An arginine on a helix of the target, a TfoX C-terminal domain-containing protein from Pseudomonadota, stood out at this site, offering both a positive charge and a long aliphatic stem to lean against. Facing it was a helical minibinder of 94 residues. All structures and binding effects described here were computed estimates, which would need experiments to confirm.

Target sequence: MAAENGRLFPGIGPKSGEMLRAAGITSLPQFRELGSVRAYVMVKRAARENPSLNFKPSLNFLWGLEGLLTGEHWRDIAKNERTSLLLALEEAERNRSSS

Starting binder sequence: MARIREIRRERVKGKVKELKGMLSKKGFDEDIVFVLIEILEEIEKGRVDVKLARRFIRLIEYFIENSDNPDFTYILKQIKELLKFVLKVLEEEQ

The predicted pose of the binder on its target:
Amino acid sequence: MAAENGRLFPGIGPKSGEMLRAAGITSLPQFRELGSVRAYVMVKRAARENPSLNFKPSLNFLWGLEGLLTGEHWRDIAKNERTSLLLALEEAERNRSSS
Amino acid sequence: MARIREIRRERVKGKVKELKGMLSKKGFDEDIVFVLIEILEEIEKGRVDVKLARRFIRLIEYFIENSDNPDFTYILKQIKELLKFVLKVLEEEQ
């Protein structure tokens, strides 16, 4: 832990890693299984249910999560994948509200 | 049929150009502007089928729900109406 100061998710900011852990995502393999969109929705839910986290996920957070999966820079993700990620996000949130 | 499709395509191209111009003004969320430009380009290129048109309409509605800028909301509503027109044209082919 000395090299990373306890971070589980190298390549994203420490607040983002903290928020993944707060949402119950505690390992990189777990995150990879969920994918960026589902992880984003889980963090958004955790932040809503626990206001003391003081976190409101932005679209930059979503690009960062996809970058953690792919190794690509967030600007390239925003350029090449933003529409598909946002379509998936809307579908994920719509399906939750319909239940 | 070809003449009607030409007229519809010309109107779509004109509206896409107008909306891109409105989006080029500063002060809008750049992430969402990029998405809207991409949607408009897919419309212009004729790369939108019925399923994708419906998905884009839902996405625009999601953006409208999350917008606190009336000028941006107006543009979003215009893009939604363009998508509805495109969807109607596509459904007439069924």
């Amino acid at each position: 832990m000395a090299a990373e100061n306890g971070r589980l998710f190298p390549g994203i900011g420490p607040k983002s890693g903290e928020m993944l852990r707060a949402a119950g995502i505690t390992s990189l393999p777990q995150f990879r299984e969920l994918g960026s969109v589902r992880a984003y929705v889980m963090v958004k839910r955790a932040a809503r249910e626990n206001p003391s986290l003081n976190f409101k996920p932005s679209l930059n957070f979503l690009w960062g999560l996809e970058g953690l999966l792919t190794g690509e820079h967030w600007r390239d993700i925003a350029k090449n994948e933003r529409t598909s990620l946002l379509l998936a996000l809307e579908e994920a949130e719509r399906n939750r509200s319909s239940s | 049929m070809a003449r009607i499709r030409e007229i519809r395509r010309e109107r779509v191209k004109g509206k896409v150009k107008e909306l891109k111009g409105m989006l080029s003004k500063k002060g809008f969320d750049e992430d969402i502007v990029f998405v809207l430009i991409e949607i408009l380009e897919e419309i212009e290129k004729g790369r939108v089928d019925v399923k994708l048109a419906r998905r884009f309409i839902r996405l625009i509605e999601y953006f409208i729900e999350n917008s606190d800028n009336p000028d941006f909301t107006y543009i979003l509503k215009q893009i939604k109406e363009l998508l509805k027109f495109v969807l109607k044209v596509l459904e007439e082919e069924q």

That arginine was the target's R82. The binder's helix 2 lay against it and T83, with the binder's D31 reaching the target's L59 and W63. The binder's helix 3 covered the target's L86 and L87 and ran on to its charged E90, E91, E93 and R94. Substitutions were all in the binder, and each mutant was compared with the working design, the best one up to that point.

The first mutant carried F34Y, in helix 2, and its predicted binding strength was higher than that of the starting design. Both rings rested against the target's R82. Tyrosine's hydroxyl may have suited this charged neighbour, although no new hydrogen bond was seen. The mutant became the working design.

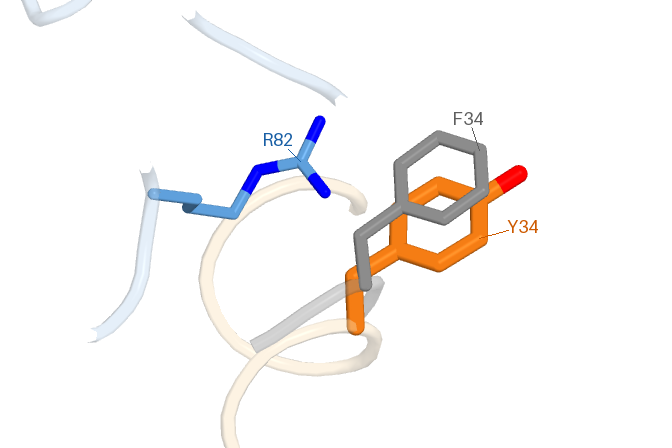
F34Y beside the target's R82, with the old side chain in gray, the new one in orange and target residues in blue. These views use one predicted model apiece and draw its polar contacts as dashes; a bond that most other predictions lack is treated as absent in the text.

The way I read the prediction, R55Y in helix 3 was a large loss for binding. The arginine had lain against the target's L87 and formed a salt bridge with E91, whereas the mutant could not be placed reliably on the target. Tyrosine cannot supply that charge pairing, which probably mattered. R55 stayed.

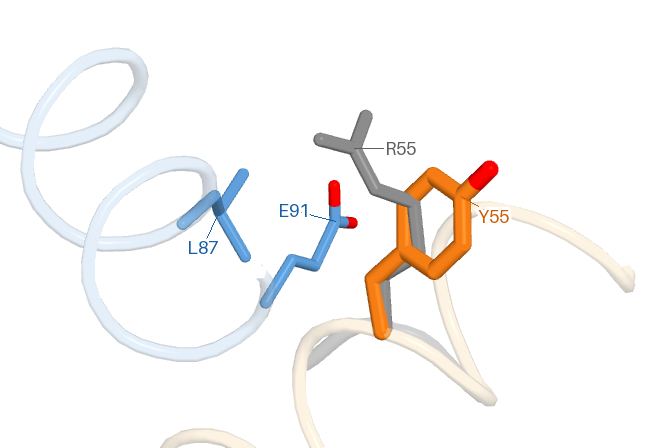
R55Y laid onto the earlier design's pose, near the target's L87 and E91.

V35E, in helix 2, seemed to diminish predicted affinity. Valine had nestled against the target's R82 and T83. Glutamate kept those contacts, reached L86, and added a salt bridge to R82 and a hydrogen bond to T83. However, the binder's D31 lost the salt bridge it made with R82 in the working design. The new acid may have merely displaced an existing partner while crowding the site, and it was not kept.

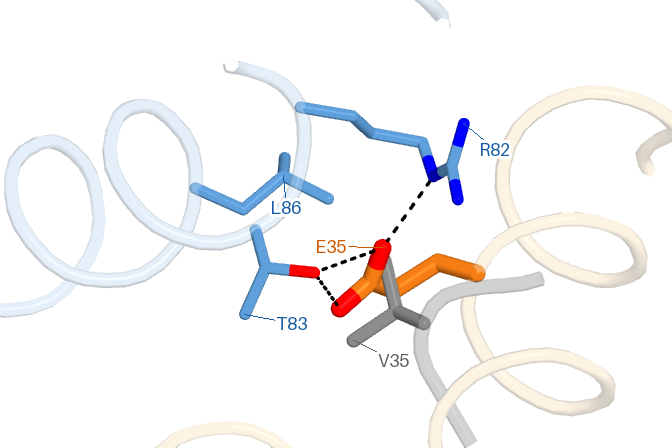
V35E with the target's R82, T83 and L86.

Per the model, V35I probably lowered affinity a great deal. Isoleucine is only one carbon larger than valine, yet no dependable complex emerged. With both larger replacements faring worse, I inferred that the space against the target's R82 and T83 was tight. V35 remained.

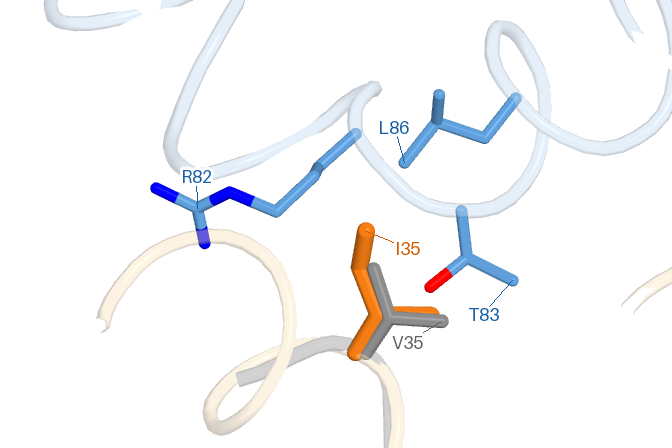
V35I laid onto the earlier design's pose, beside the target's R82, T83 and L86.

Predicted binding strength for the F56W mutant, altered in helix 3, was lower than for the working design. Phenylalanine had sat against the target's L87, while tryptophan only grazed it. The bulkier double ring perhaps could not settle at the same angle, and the substitution was dropped.

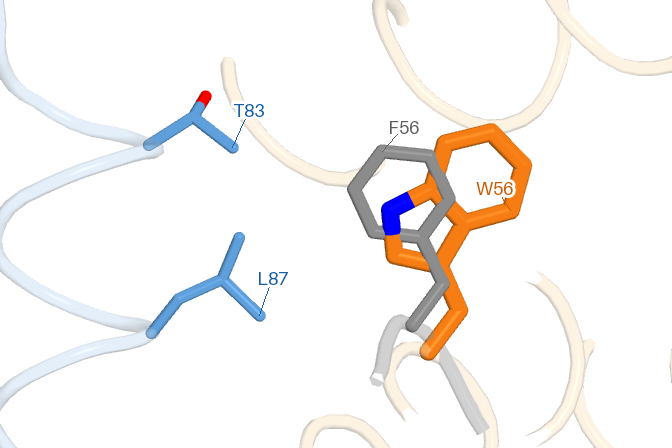
F56W near the target's T83 and L87.

The next mutant combined F56Y and Y62P, both in helix 3, and to my eye the prediction was a heavy loss for binding. The binder's F56 had touched the target's L87, and its Y62 had lain along E90 and E93, hydrogen bonding to the latter. The mutant had no trustworthy placement. Proline lacks a backbone amide hydrogen and tends to break helices, making it the likelier culprit, though the pair could not be separated here. Neither was adopted from this mutant.

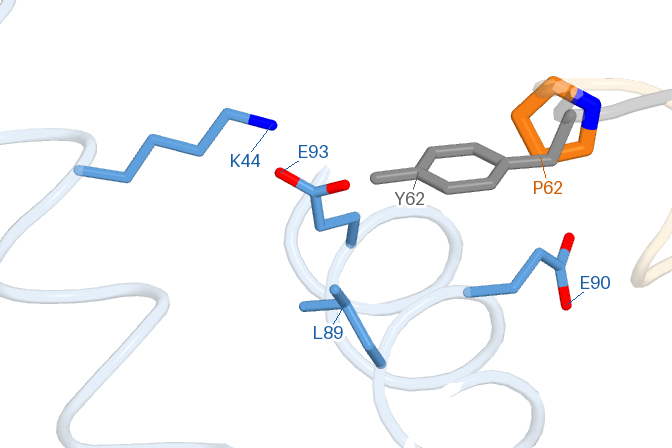
Y62P laid onto the earlier design's pose, with the target's K44, L89, E90 and E93.

F56Y together with E65R, again both in helix 3, seemed to enhance predicted affinity. Tyrosine kept phenylalanine's contact with the target's L87, and position 65 made no lasting target contact with either charge. The contacts did not reveal which substitution helped, but Y56 was evidently tolerable, strengthening the suspicion against proline in the previous mutant. Both substitutions entered the working design.

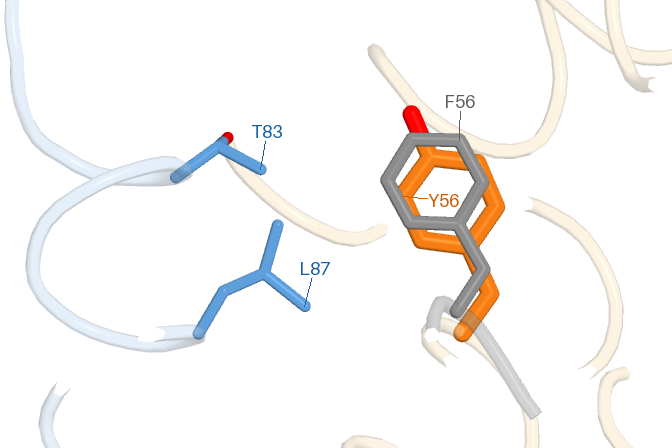
F56Y near the target's T83 and L87.

According to the model, E38H in helix 2 probably cut affinity sharply. Glutamate had hydrogen bonded to the target's T83, whereas histidine simply rested against it. The lost bond, the lost negative charge near R82, or both could have been responsible. E38 was retained.

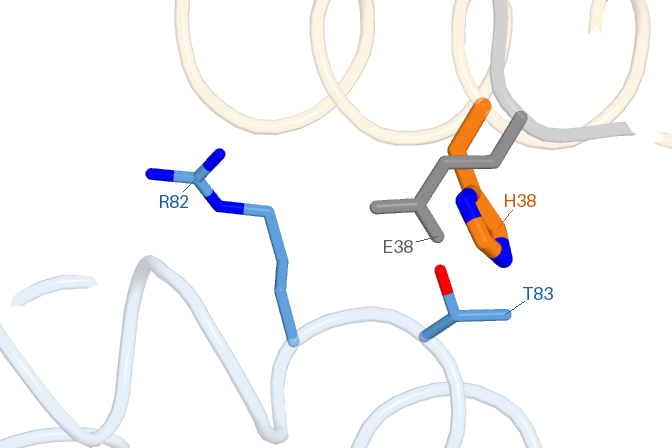
E38H beside the target's R82 and T83.

With D31M, in helix 2, computed binding strength fell far below that of the working design. Aspartate had fitted against the target's L59 and W63 while forming a salt bridge with R82; methionine only brushed these residues. The binder's E38 picked up a salt bridge to R82, but that apparently did not compensate. Despite its hydrophobic neighbours, this position seemed to suit a short acid, so D31 stayed.

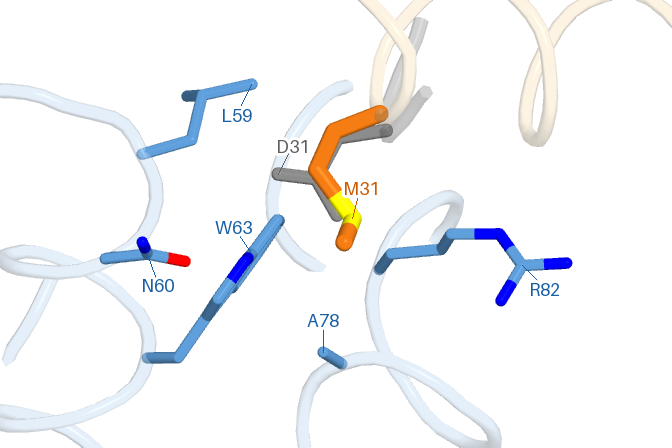
D31M among the target's L59, N60, W63, A78 and R82.

As I read the model, R58E in helix 3 was a major loss for binding. The binder's arginine had lain against the target's R94, positive beside positive, so a charge reversal looked attractive on paper. Yet the mutant found no reliable binding position. The target's E90 was also nearby and might have repelled a glutamate, or arginine's long side chain might have been needed for packing. R58 was kept.

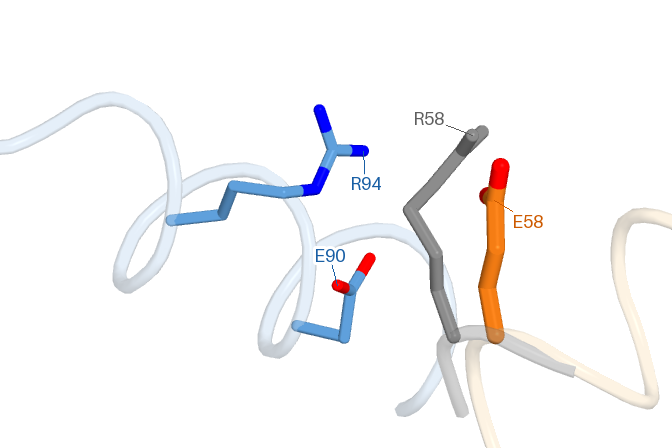
R58E with the target's E90 and R94.

Y62K, in helix 3, appeared to raise the expected affinity. Tyrosine had contacted the target's E90 and E93 and hydrogen bonded to K44 and E93. Lysine gave up the K44 bond but still lay along E90 and formed a salt bridge with E93, while the binder's L59 gained contact with E90. A flexible positive side chain plausibly matched this acidic patch better, and K62 joined the working design.

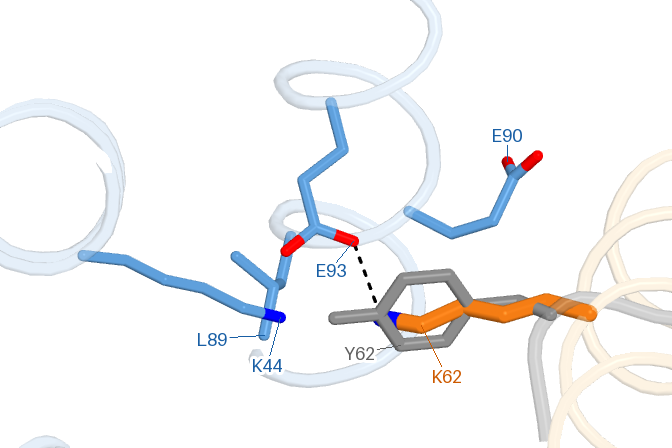
Y62K with the target's K44, L89, E90 and E93.

Per the model, D71K in helix 4 probably did not alter affinity. Neither aspartate nor lysine made steady contact with the target, so the charge reversal presumably had little to act on. The working design was unchanged.

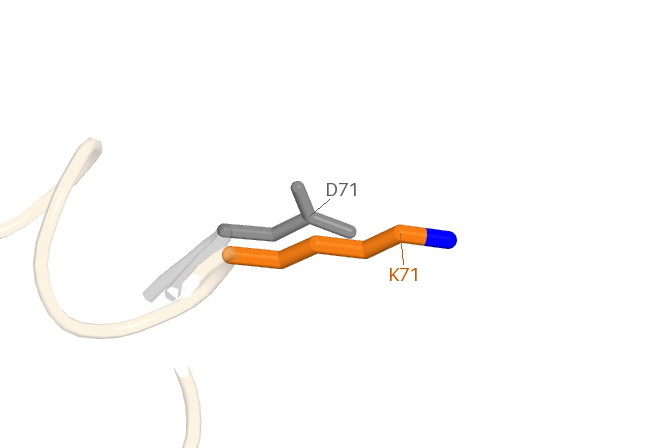
D71K, with no target residue close enough to be drawn.

For the mutant pairing R58F with L59Y in helix 3, predicted binding was far weaker than for the working design. The binder sat differently on the target. F58 lost arginine's contact with the target's R94, and Y59 met L87, A88 and E91, where leucine had covered L86, L87 and E90. The two rings may not have fitted the original arrangement, but neither could be blamed alone. Both were discarded.

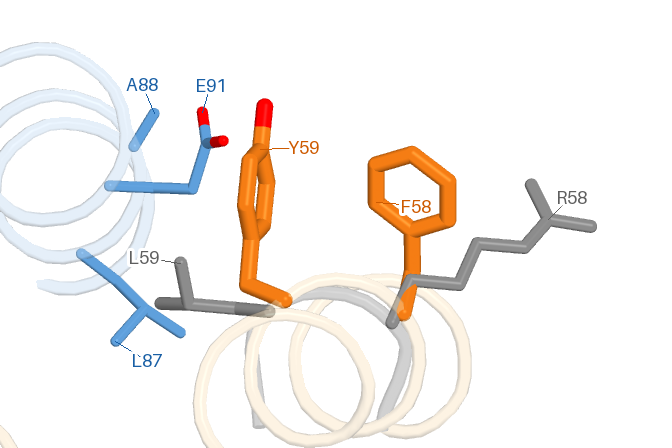
R58F and L59Y with the old binder laid onto the new pose, near the target's L87, A88 and E91.

R58E was then tried in the working design that now carried K62, and I took the prediction as another large loss for binding. Arginine's contact with the target's R94 again gave way to a complex that could not be modelled with confidence. Two like charges sitting close together had been a poor guide to what could be replaced, and R58 stayed.

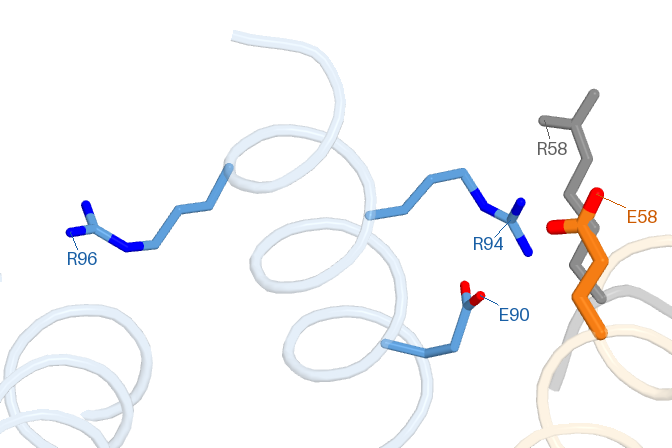
R58E near the target's E90, R94 and R96.

L59Q, in the binder's helix 3, seemed to diminish predicted affinity severely. Leucine had covered the target's L86, L87 and E90, and with glutamine no credible docking emerged. A polar amide is costly to bury against leucines. Together with the shifted tyrosine-containing mutant, this suggested a need for a medium-sized hydrophobic side chain, and the leucine was retained.

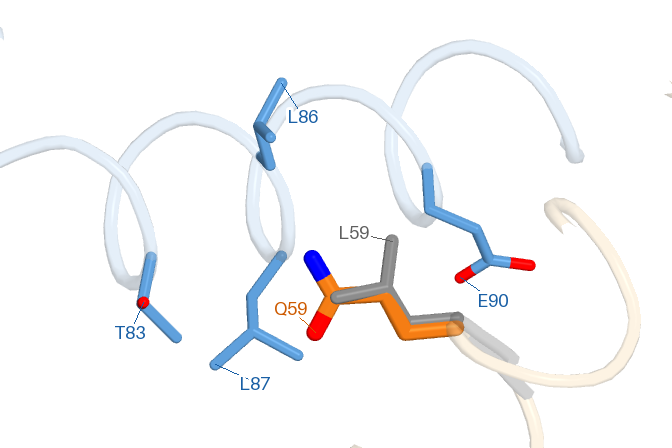
L59Q laid onto the earlier design's pose, with the target's T83, L86, L87 and E90.

By the model's estimate, E38N in helix 2 probably lowered affinity a great deal. Asparagine hydrogen bonded to the target's T83 just as glutamate had, so that bond alone did not explain the result. Asparagine and histidine both lack glutamate's negative charge, which pointed to attraction toward the nearby R82 as a possible reason. E38 remained.

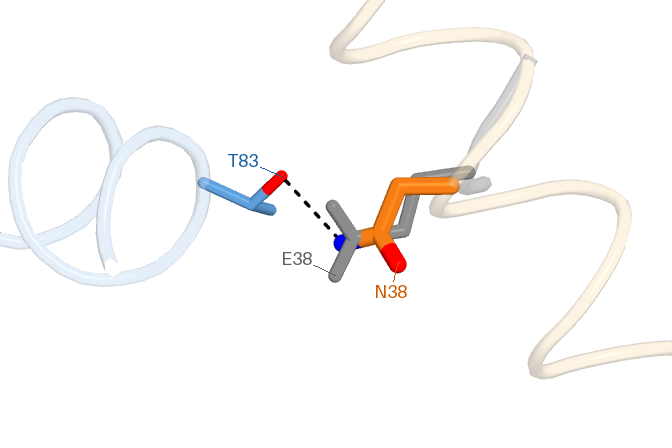
E38N beside the target's T83.

Predicted binding strength for the K15L mutant, altered in helix 1, was higher than for the working design. Neither residue had a steady target contact, but the binder's E38 gained a salt bridge with the target's R82. Leucine may have subtly adjusted how the binder's helices packed, although the contacts did not show how the effect travelled. L15 was carried forward.

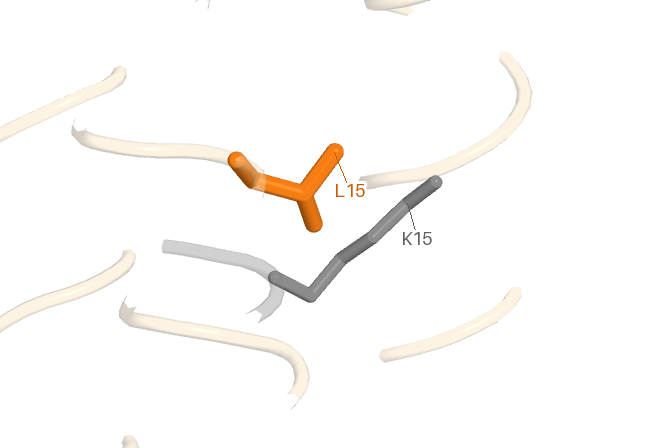
K15L with the old binder laid onto the new pose and no target residue close enough to be drawn.

The way I saw the prediction, A2P with E6G in helix 1 was a non-event for binding. Neither position held on to the target before or after, though the binder's D31 gained some packing against the target's R82. Proline and glycine can both destabilise helices, but were perhaps tolerated this close to the start of the chain. The pair was not adopted.

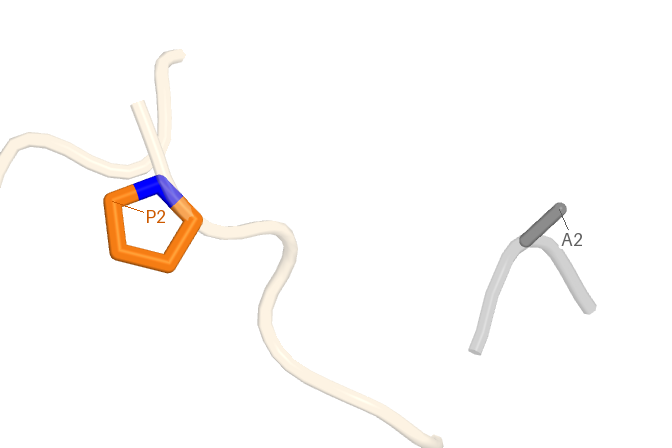
A2P with the old binder laid onto the new pose and no target residue close enough to be drawn.

K13R, also in helix 1, seemed to leave predicted affinity intact. It exchanged one positive side chain for another at a position with no persistent target contact, and the working design stayed as it was.

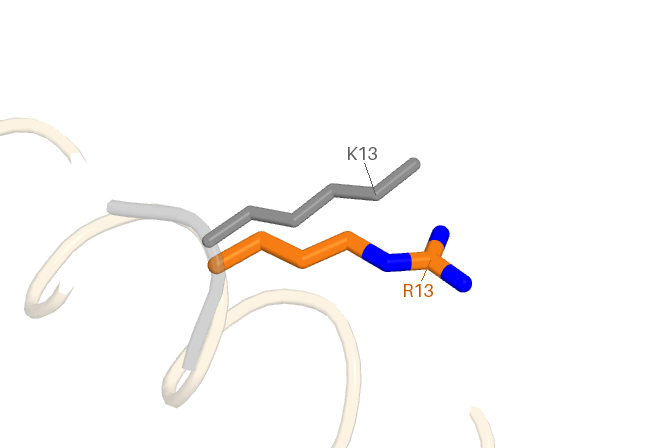
K13R, with no target residue close enough to be drawn.

The best design overall therefore carried K15L, F34Y, F56Y, Y62K and E65R. It was predicted to bind far better than the starting design, with a confidently modelled interface.

Final binder sequence: MARIREIRRERVKGLVKELKGMLSKKGFDEDIVYVLIEILEEIEKGRVDVKLARRYIRLIEKFIRNSDNPDFTYILKQIKELLKFVLKVLEEEQ

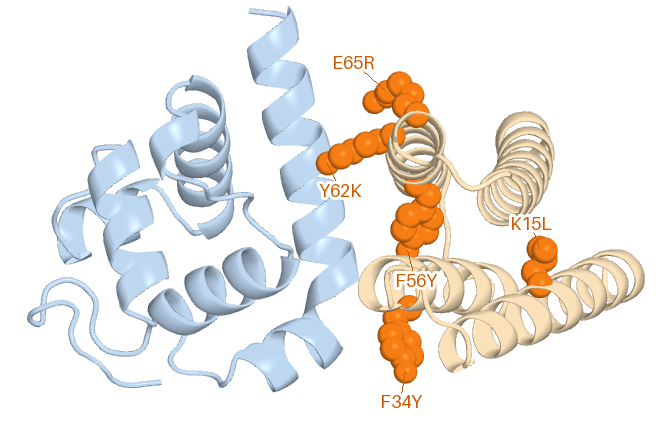
The final complex, with the target in pale blue, the binder in pale orange and the side chains that differ from the start as orange spheres.

On the binder's helix 2, the predictions favored surrounding the target's R82 with a short acid at 31, tyrosine at 34, a compact valine at 35 and glutamate at 38, which also hydrogen bonded to the target's T83. On helix 3, they favored leucine at 59 over the target's L86 and L87, and a single aromatic ring at 56 against L87. Positive side chains completed the interface: arginine at 55 for the target's E91, arginine at 58 alongside R94, and lysine at 62 for E93. Away from the interface, leucine at 15 was favored, apparently indirectly.

The predictions argued against removing the acids at binder positions 31 and 38, enlarging 35, placing tryptophan at 56, putting a polar amide at 59, or giving up the arginines at 55 and 58. Proline at 62 and paired aromatics at 58 and 59 also looked best avoided, though those were tested only in combination.